# Nanobody design against a sigma-70 region 2 protein

The nanobody was modelled over a helical face of its target, where tyrosine, leucine and alanine side chains formed a nonpolar patch bordered by arginines and glutamates. The target was an RNA polymerase sigma-70 region 2 domain-containing protein from unclassified Gemmatimonadota. All structures and outcomes here came from prediction, not measurement.

Target sequence: MTQPLTPDACLVERMAAGDRGAGQELAERHRLSVYARVYAMLIDPGAAEQVVVQTFDQAWRSAREFKASAASPLAWLVGIARGLAERRKRWMARSDSPIEPPRS

Starting nanobody: QVQLVESGGGMVQPGGSLRLSCAASGFTLGGSLVHWVRRAPGKGPEWVSTIVESDGFISYADSVEGRFTISRDNAKNTLYLQMNSLKPEDTALYYCAKVTLTRSSVTIDYWGQGTQVTVSS

Predicted complex (target, then binder):
Amino acid sequence: MTQPLTPDACLVERMAAGDRGAGQELAERHRLSVYARVYAMLIDPGAAEQVVVQTFDQAWRSAREFKASAASPLAWLVGIARGLAERRKRWMARSDSPIEPPRS
Amino acid sequence: QVQLVESGGGMVQPGGSLRLSCAASGFTLGGSLVHWVRRAPGKGPEWVSTIVESDGFISYADSVEGRFTISRDNAKNTLYLQMNSLKPEDTALYYCAKVTLTRSSVTIDYWGQGTQVTVSS
């Protein structure tokens, strides 16, 4: 038996109100899409996985700031992910450093 | 039983074209993430291209963008890579690689045997 999926924007509103289940559902829906975009930037499965985790953590913390009129929830998630991946990429480019890349 | 079988490789001159196929069995290709990856002689794997059906996202490595086109035929459960304007540096064994996502991790679990592409005059 199939039920209609809750719209992504509704999940983000519920996240902003403190509903962790909505946050988990949004992550389950979109982590593949986010991973693919981050992987295209980093070309490192482990680094991409870490950025995906960080993306959904940041989305949770900033859900109250989401503006549905400015972007779809997926576009918003991808924007977060690109920012995190760019920071990770710059860190990785400092390859003569013994310090590990930032983690979530 | 997950299986990926690549075909369509061969020898071509610089500037030539080839179309690679990756036939999937044991899982539905449209519900998964599968990369095209290549390994040049004496080198490690280099990611080439990805397609995500659920949102239409397509990406290419900088070295092949504008020359290669990824596509999929869901009825045949097959992924394609159209390679145009081939260069000697495209010489490699080309693979499909399936990504598996769990709640806490992402791993590449399955690889095909590969199909050889050789570009030389």

Residues are numbered sequentially along each chain, not by an antibody scheme. At the start, binder L33, H35, W47 and F57 covered the target between L32 and I43. Binder D55 and R103 formed salt bridges with target R37 and E28, respectively. Each candidate was made from, and compared with, the best design so far, called the parent.

## 1. H35Y

H35Y in CDR1 ranked worse. The binder's histidine had rested against target Y39, whereas the tyrosine only grazed target Y35 and Y39. The larger ring may have fitted this space poorly.

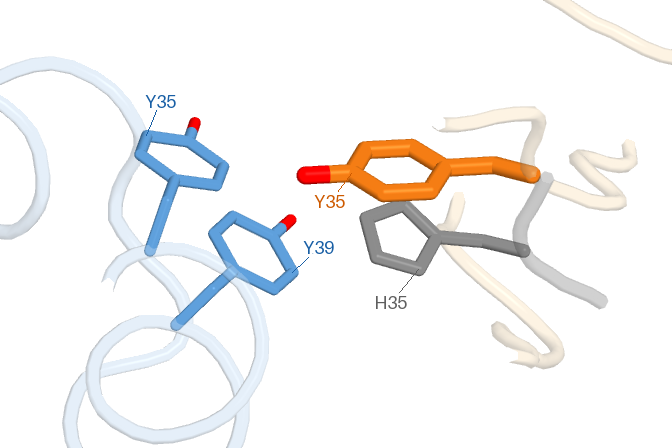
Binder H35Y beside target Y35 and Y39, with the old side chain gray, the new one orange and target residues blue. Each close-up shows one of several predicted models, with close polar atoms joined by dashes; a bond that most other predictions lack is treated as absent in the text.

## 2. F57R+R103I+S105T

With F57R+R103I+S105T, computed binding went down sharply. In the parent, binder F57 lay against target A36 and R37, binder R103 paired with target E28, and binder S105 brushed target E49. The candidate could not be placed reliably. Putting an arginine beside target R37 and removing a salt bridge were both plausible costs.

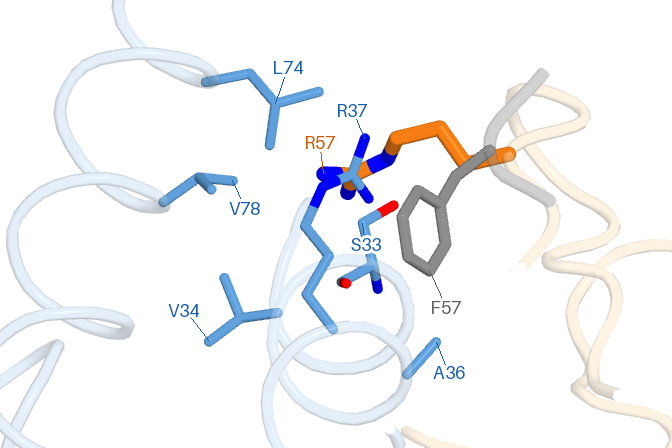
F57R laid onto the parent's pose, near target S33, A36, R37 and L74.

## 3. S59G

S59G in CDR2 was computed to be unfavorable. The serine had made only light contact with target A40, yet no dependable pose emerged without it. That contact hardly explained the result, though glycine may have loosened the backbone.

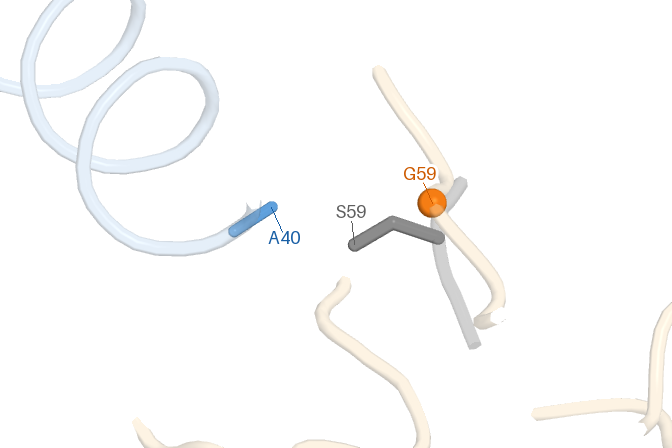
Binder S59G beside target A40.

## 4. D55E+L101Y

The pair D55E+L101Y ranked far worse. Binder D55 had a hydrogen bond to target S33, a salt bridge to R37 and contact with L74, while binder L101 leaned on target R31 and L32. The candidate's placement was uncertain. Either the longer acid or the bulky phenol could have upset the fit.

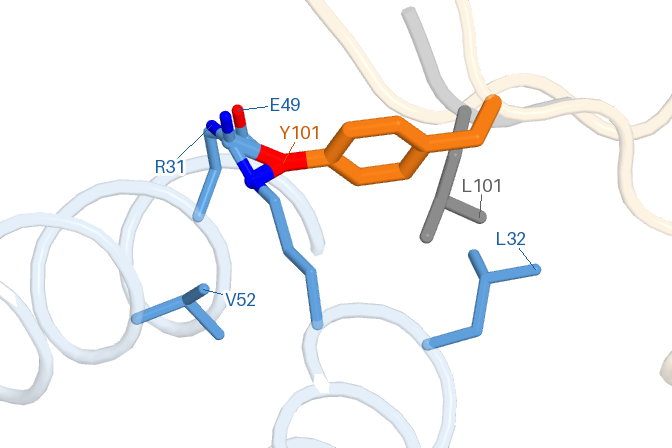
Binder L101Y with target R31, L32, E49 and V52.

## 5. V106K

V106K in CDR3 was expected to help, and this candidate became the parent. The valine had packed against target Y35, while the lysine only skimmed target E49. However, neighboring binder T107 now packed on target Y35 and made two hydrogen bonds to target E49, one involving backbone. The benefit probably came from this rearrangement more than from the lysine's own contact.

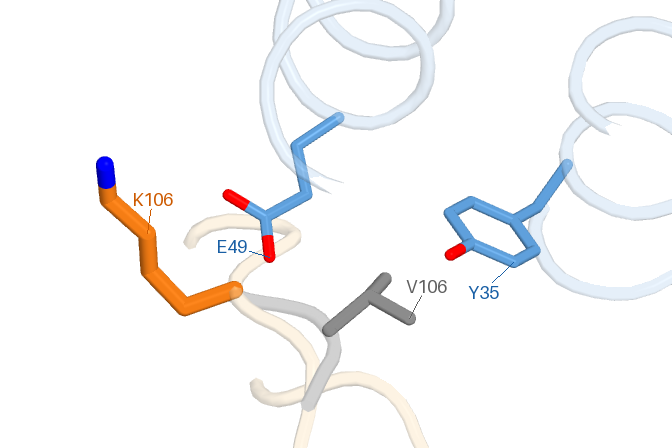
Binder V106K with target Y35 and E49.

## 6. V52L+L101V+T102N

Computed binding went down with V52L+L101V+T102N. Binder L52 sat more firmly on target L32 and S33, but the shorter V101 no longer reached target Y35, and binder N102 had no stable partner. The pose shifted, bringing binder V99 onto target Y35 and binder D109 onto target P45. Packing was lost between binder L33 and target Y35, and between binder T107 and target E49. No single mutation could be blamed.

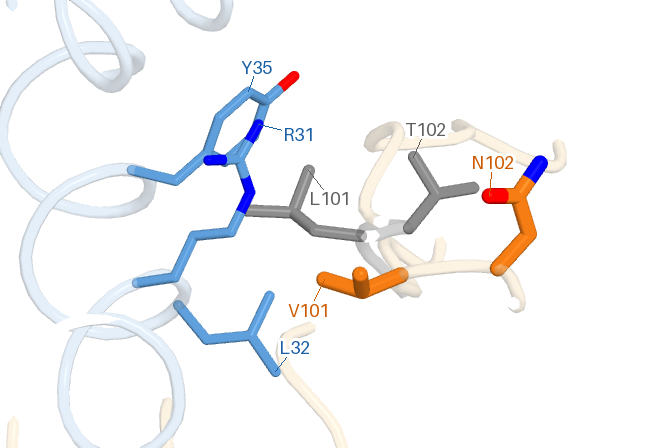
Binder L101V and T102N with target R31, L32 and Y35.

## 7. T107F

T107F was computed to be strongly unfavorable. The phenylalanine reached target R31 and L32 as well as Y35 and E49, but both hydrogen bonds to E49 disappeared. The binder moved, and its L101 left target Y35. Broader contact apparently could not replace a small residue's polar anchoring.

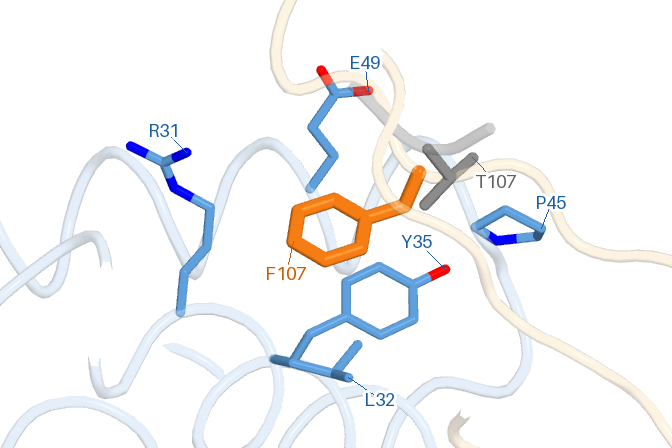
Binder T107F among target R31, L32, Y35, P45 and E49.

## 8. L33V+D55S+S105E

L33V+D55S+S105E was expected to hurt badly. No trustworthy pose was found, leaving only the parent's contacts as clues. The mutations shortened binder L33, which had covered target L32, Y35 and A36, and removed the charge paired with target R37. They also put an acid near target E49. Any of these could have contributed.

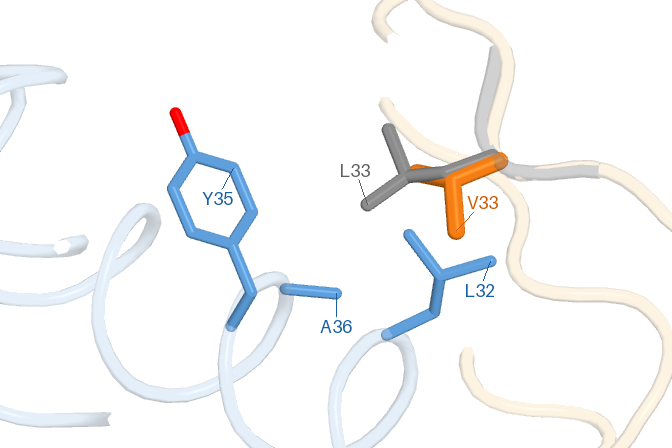
L33V laid onto the parent's pose, with target L32, Y35 and A36.

## 9. L101F

L101F left computed binding about the same, so the parent was kept. The ring retained the leucine's contacts with target R31, L32 and Y35 and added target V52. Binder K106 settled against target E49, while binder H35 lost its packing on target Y39. The gains and the loss may have cancelled.

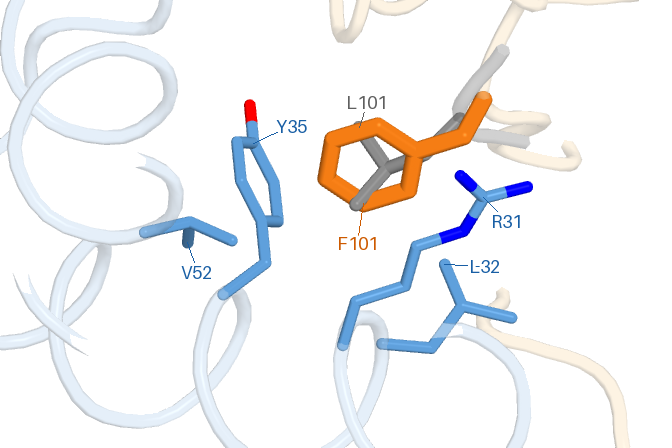
Binder L101F with target R31, L32, Y35 and V52.

## 10. T102E

The CDR3 mutation T102E ranked far worse. The threonine had only grazed target R31, and the candidate had no reliable placement. An acid might seem suited to a nearby arginine, and the contacts did not explain the drop. Repulsion from target E28 or an altered loop shape was possible.

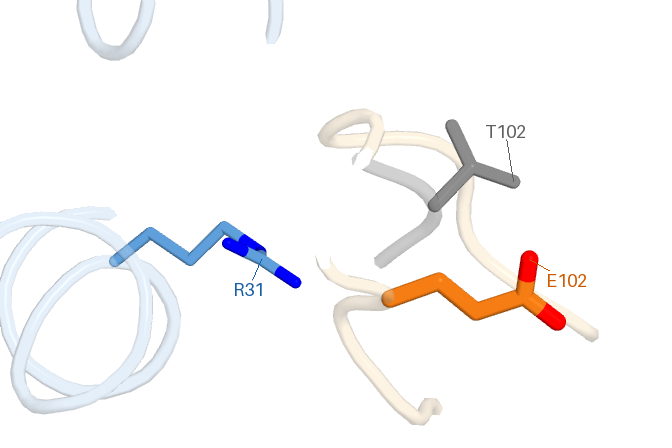
T102E laid onto the parent's pose, beside target R31.

## 11. V52L+E53D

Computed binding went up with V52L+E53D, and both CDR2 mutations were carried forward. Binder V52 had scarcely reached target L32, S33 and A36, whereas the longer leucine packed against L32 and S33. Neither acid at binder position 53 held a steady contact. The leucine thus seemed the likelier contributor, although it was never tested alone and had also appeared in the unfavorable candidate 6.

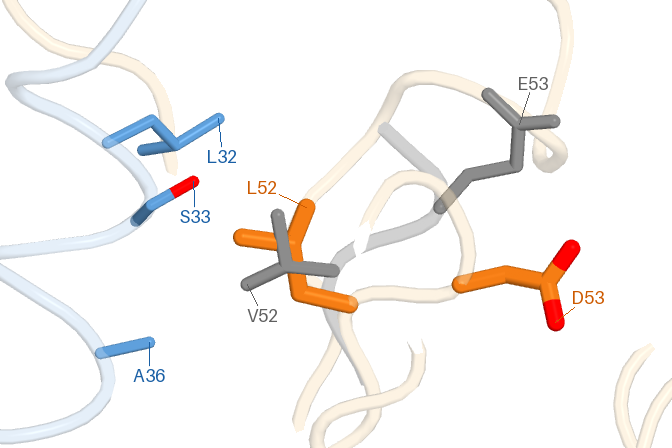
Binder V52L and E53D with target L32, S33 and A36.

## 12. L101I+K106V

L101I+K106V was computed to be highly unfavorable. Binder L101 had covered target R31, L32 and Y35, and binder K106 had lain near target E49, but the new pose was uncertain. Restoring valine may have undone the arrangement seen in candidate 5. Isoleucine, which branches close to the backbone, may also have fitted poorly.

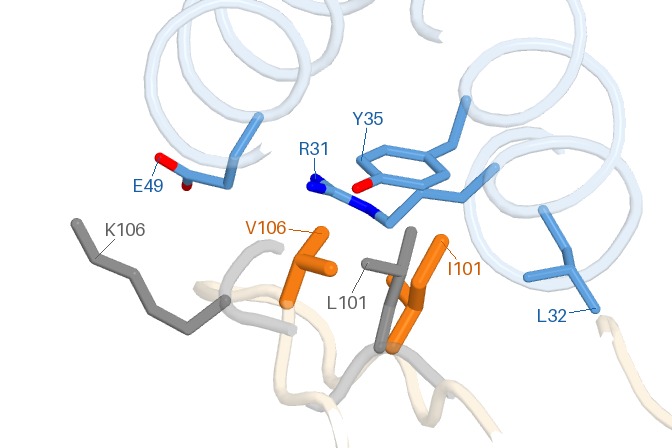
Binder L101I and K106V with target R31, L32, Y35 and E49.

## 13. V99F+R103S+T107A

The candidate carrying V99F+R103S+T107A ranked worse. Binder F99 gained packing on target Y35, Y39 and P45, but binder W47 came away from Y39. Binder S103 lacked the salt bridge to target E28, and binder A107 kept only the backbone hydrogen bond of the two to target E49. Together, these losses seemed to outweigh the new aromatic contact.

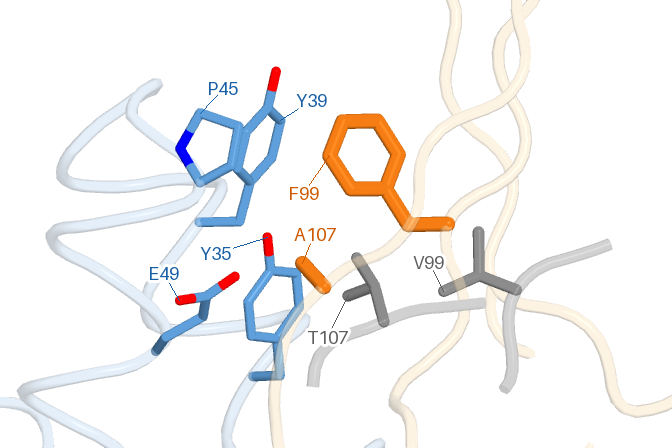
Binder T107A and V99F with target Y35, Y39, P45 and E49.

## 14. L101M

L101M ranked better and passed into the parent. Like leucine, methionine packed on target R31 and Y35, but in this model it reached target V52 in place of L32. Phenylalanine had also reached V52 without a net gain, in an earlier parent. Methionine's slim, flexible chain may have done so with less disturbance to its surroundings.

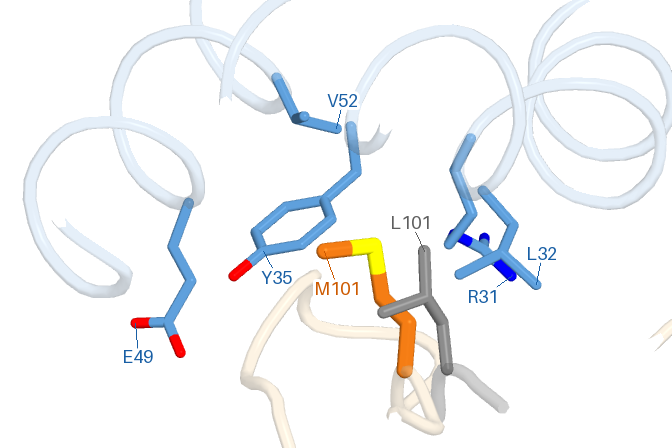
Binder L101M with target R31, L32, Y35, E49 and V52.

## 15. V34M+S105L+D109P

V34M+S105L+D109P was computed to be favorable, and all three mutations were kept. Binder L105 packed on target R31, V52 and V53, which the serine had only brushed. Binder P109 and H35 met I99 in the target's C-terminal loop. In the binder's framework, V37 packed on target P101 and R39 hydrogen bonded to that proline's backbone.

Binder M34 made no steady target contact, and binder R103 lost a backbone hydrogen bond to target R31. The added nonpolar coverage plausibly drove the gain, but the mutations were not tested separately.

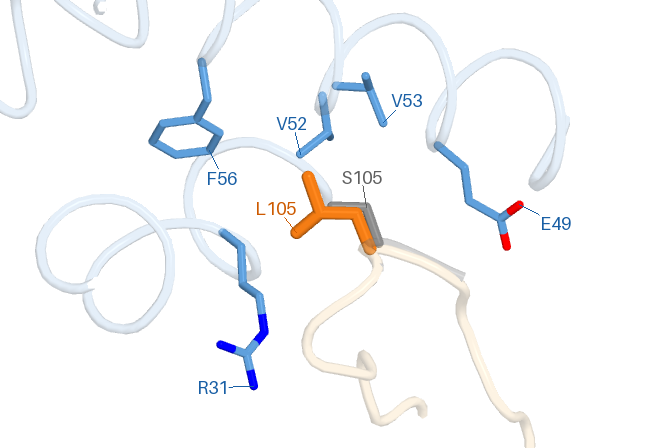
Binder S105L with target R31, E49, V52, V53 and F56.

## 16. T107S

T107S ranked level with the parent and was not adopted. Serine preserved the packing on target Y35 and E49 and both hydrogen bonds to E49, and added one to Y35. Elsewhere, binder V37 lost target P101 and binder M101 lost target V52. A small hydroxyl side chain appeared sufficient here.

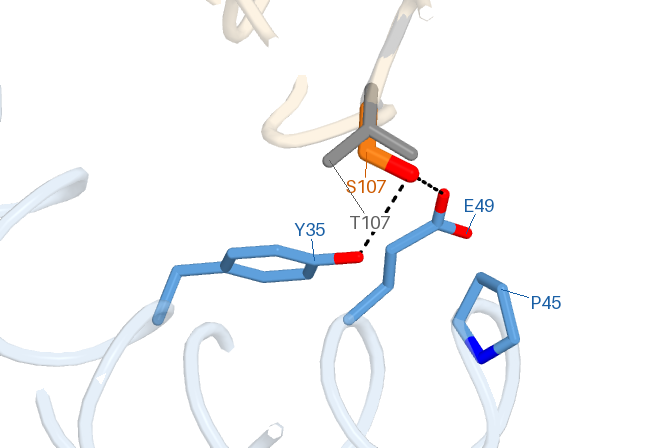
Binder T107S with target Y35, P45 and E49.

## The resulting design

Candidate 15 was the best overall, carrying V34M+V52L+E53D+L101M+S105L+V106K+D109P. It ranked far better than the starting nanobody, and its interface was predicted with confidence.

Final nanobody: QVQLVESGGGMVQPGGSLRLSCAASGFTLGGSLMHWVRRAPGKGPEWVSTILDSDGFISYADSVEGRFTISRDNAKNTLYLQMNSLKPEDTALYYCAKVTMTRSLKTIPYWGQGTQVTVSS

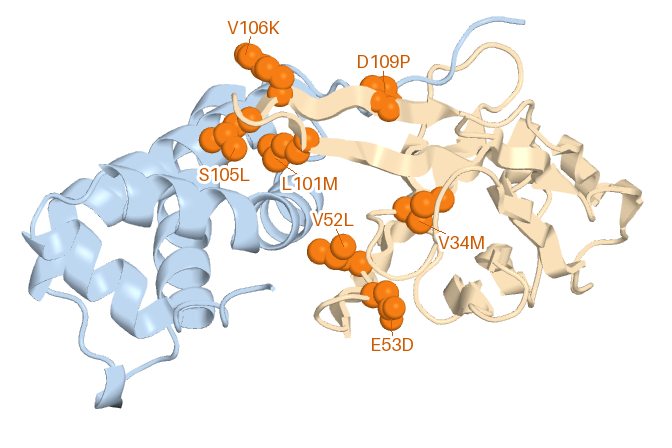
The whole final complex, with the target pale blue, the binder pale orange and side chains that differ from the start as orange spheres.

## What the predictions favored

The predictions favored nonpolar and aromatic cover over target L32, Y35, A36, Y39 and A40, supplied by binder L33, H35, W47, L52 and F57. In CDR3, they favored flexible M101 and aliphatic L105 against target R31 and V52. Binder P109, W111 and nearby framework residues extended the modelled interface onto the target loop from I99 to P102.

The preferred designs also kept three polar anchors: binder D55 with target S33 and R37, binder R103 with target E28, and threonine or serine at binder 107 with target E49. The first two were only mutated alongside other positions, so their individual importance remained an inference. Lysine was favored over valine at binder 106, apparently for its effect on the neighboring residue.

The single mutations to avoid were H35Y, S59G and especially T102E and T107F. Combinations that removed a salt bridge or put valine or isoleucine at binder 101 also ranked lower. Overall, added packing was expected to help only where the polar anchors stayed intact.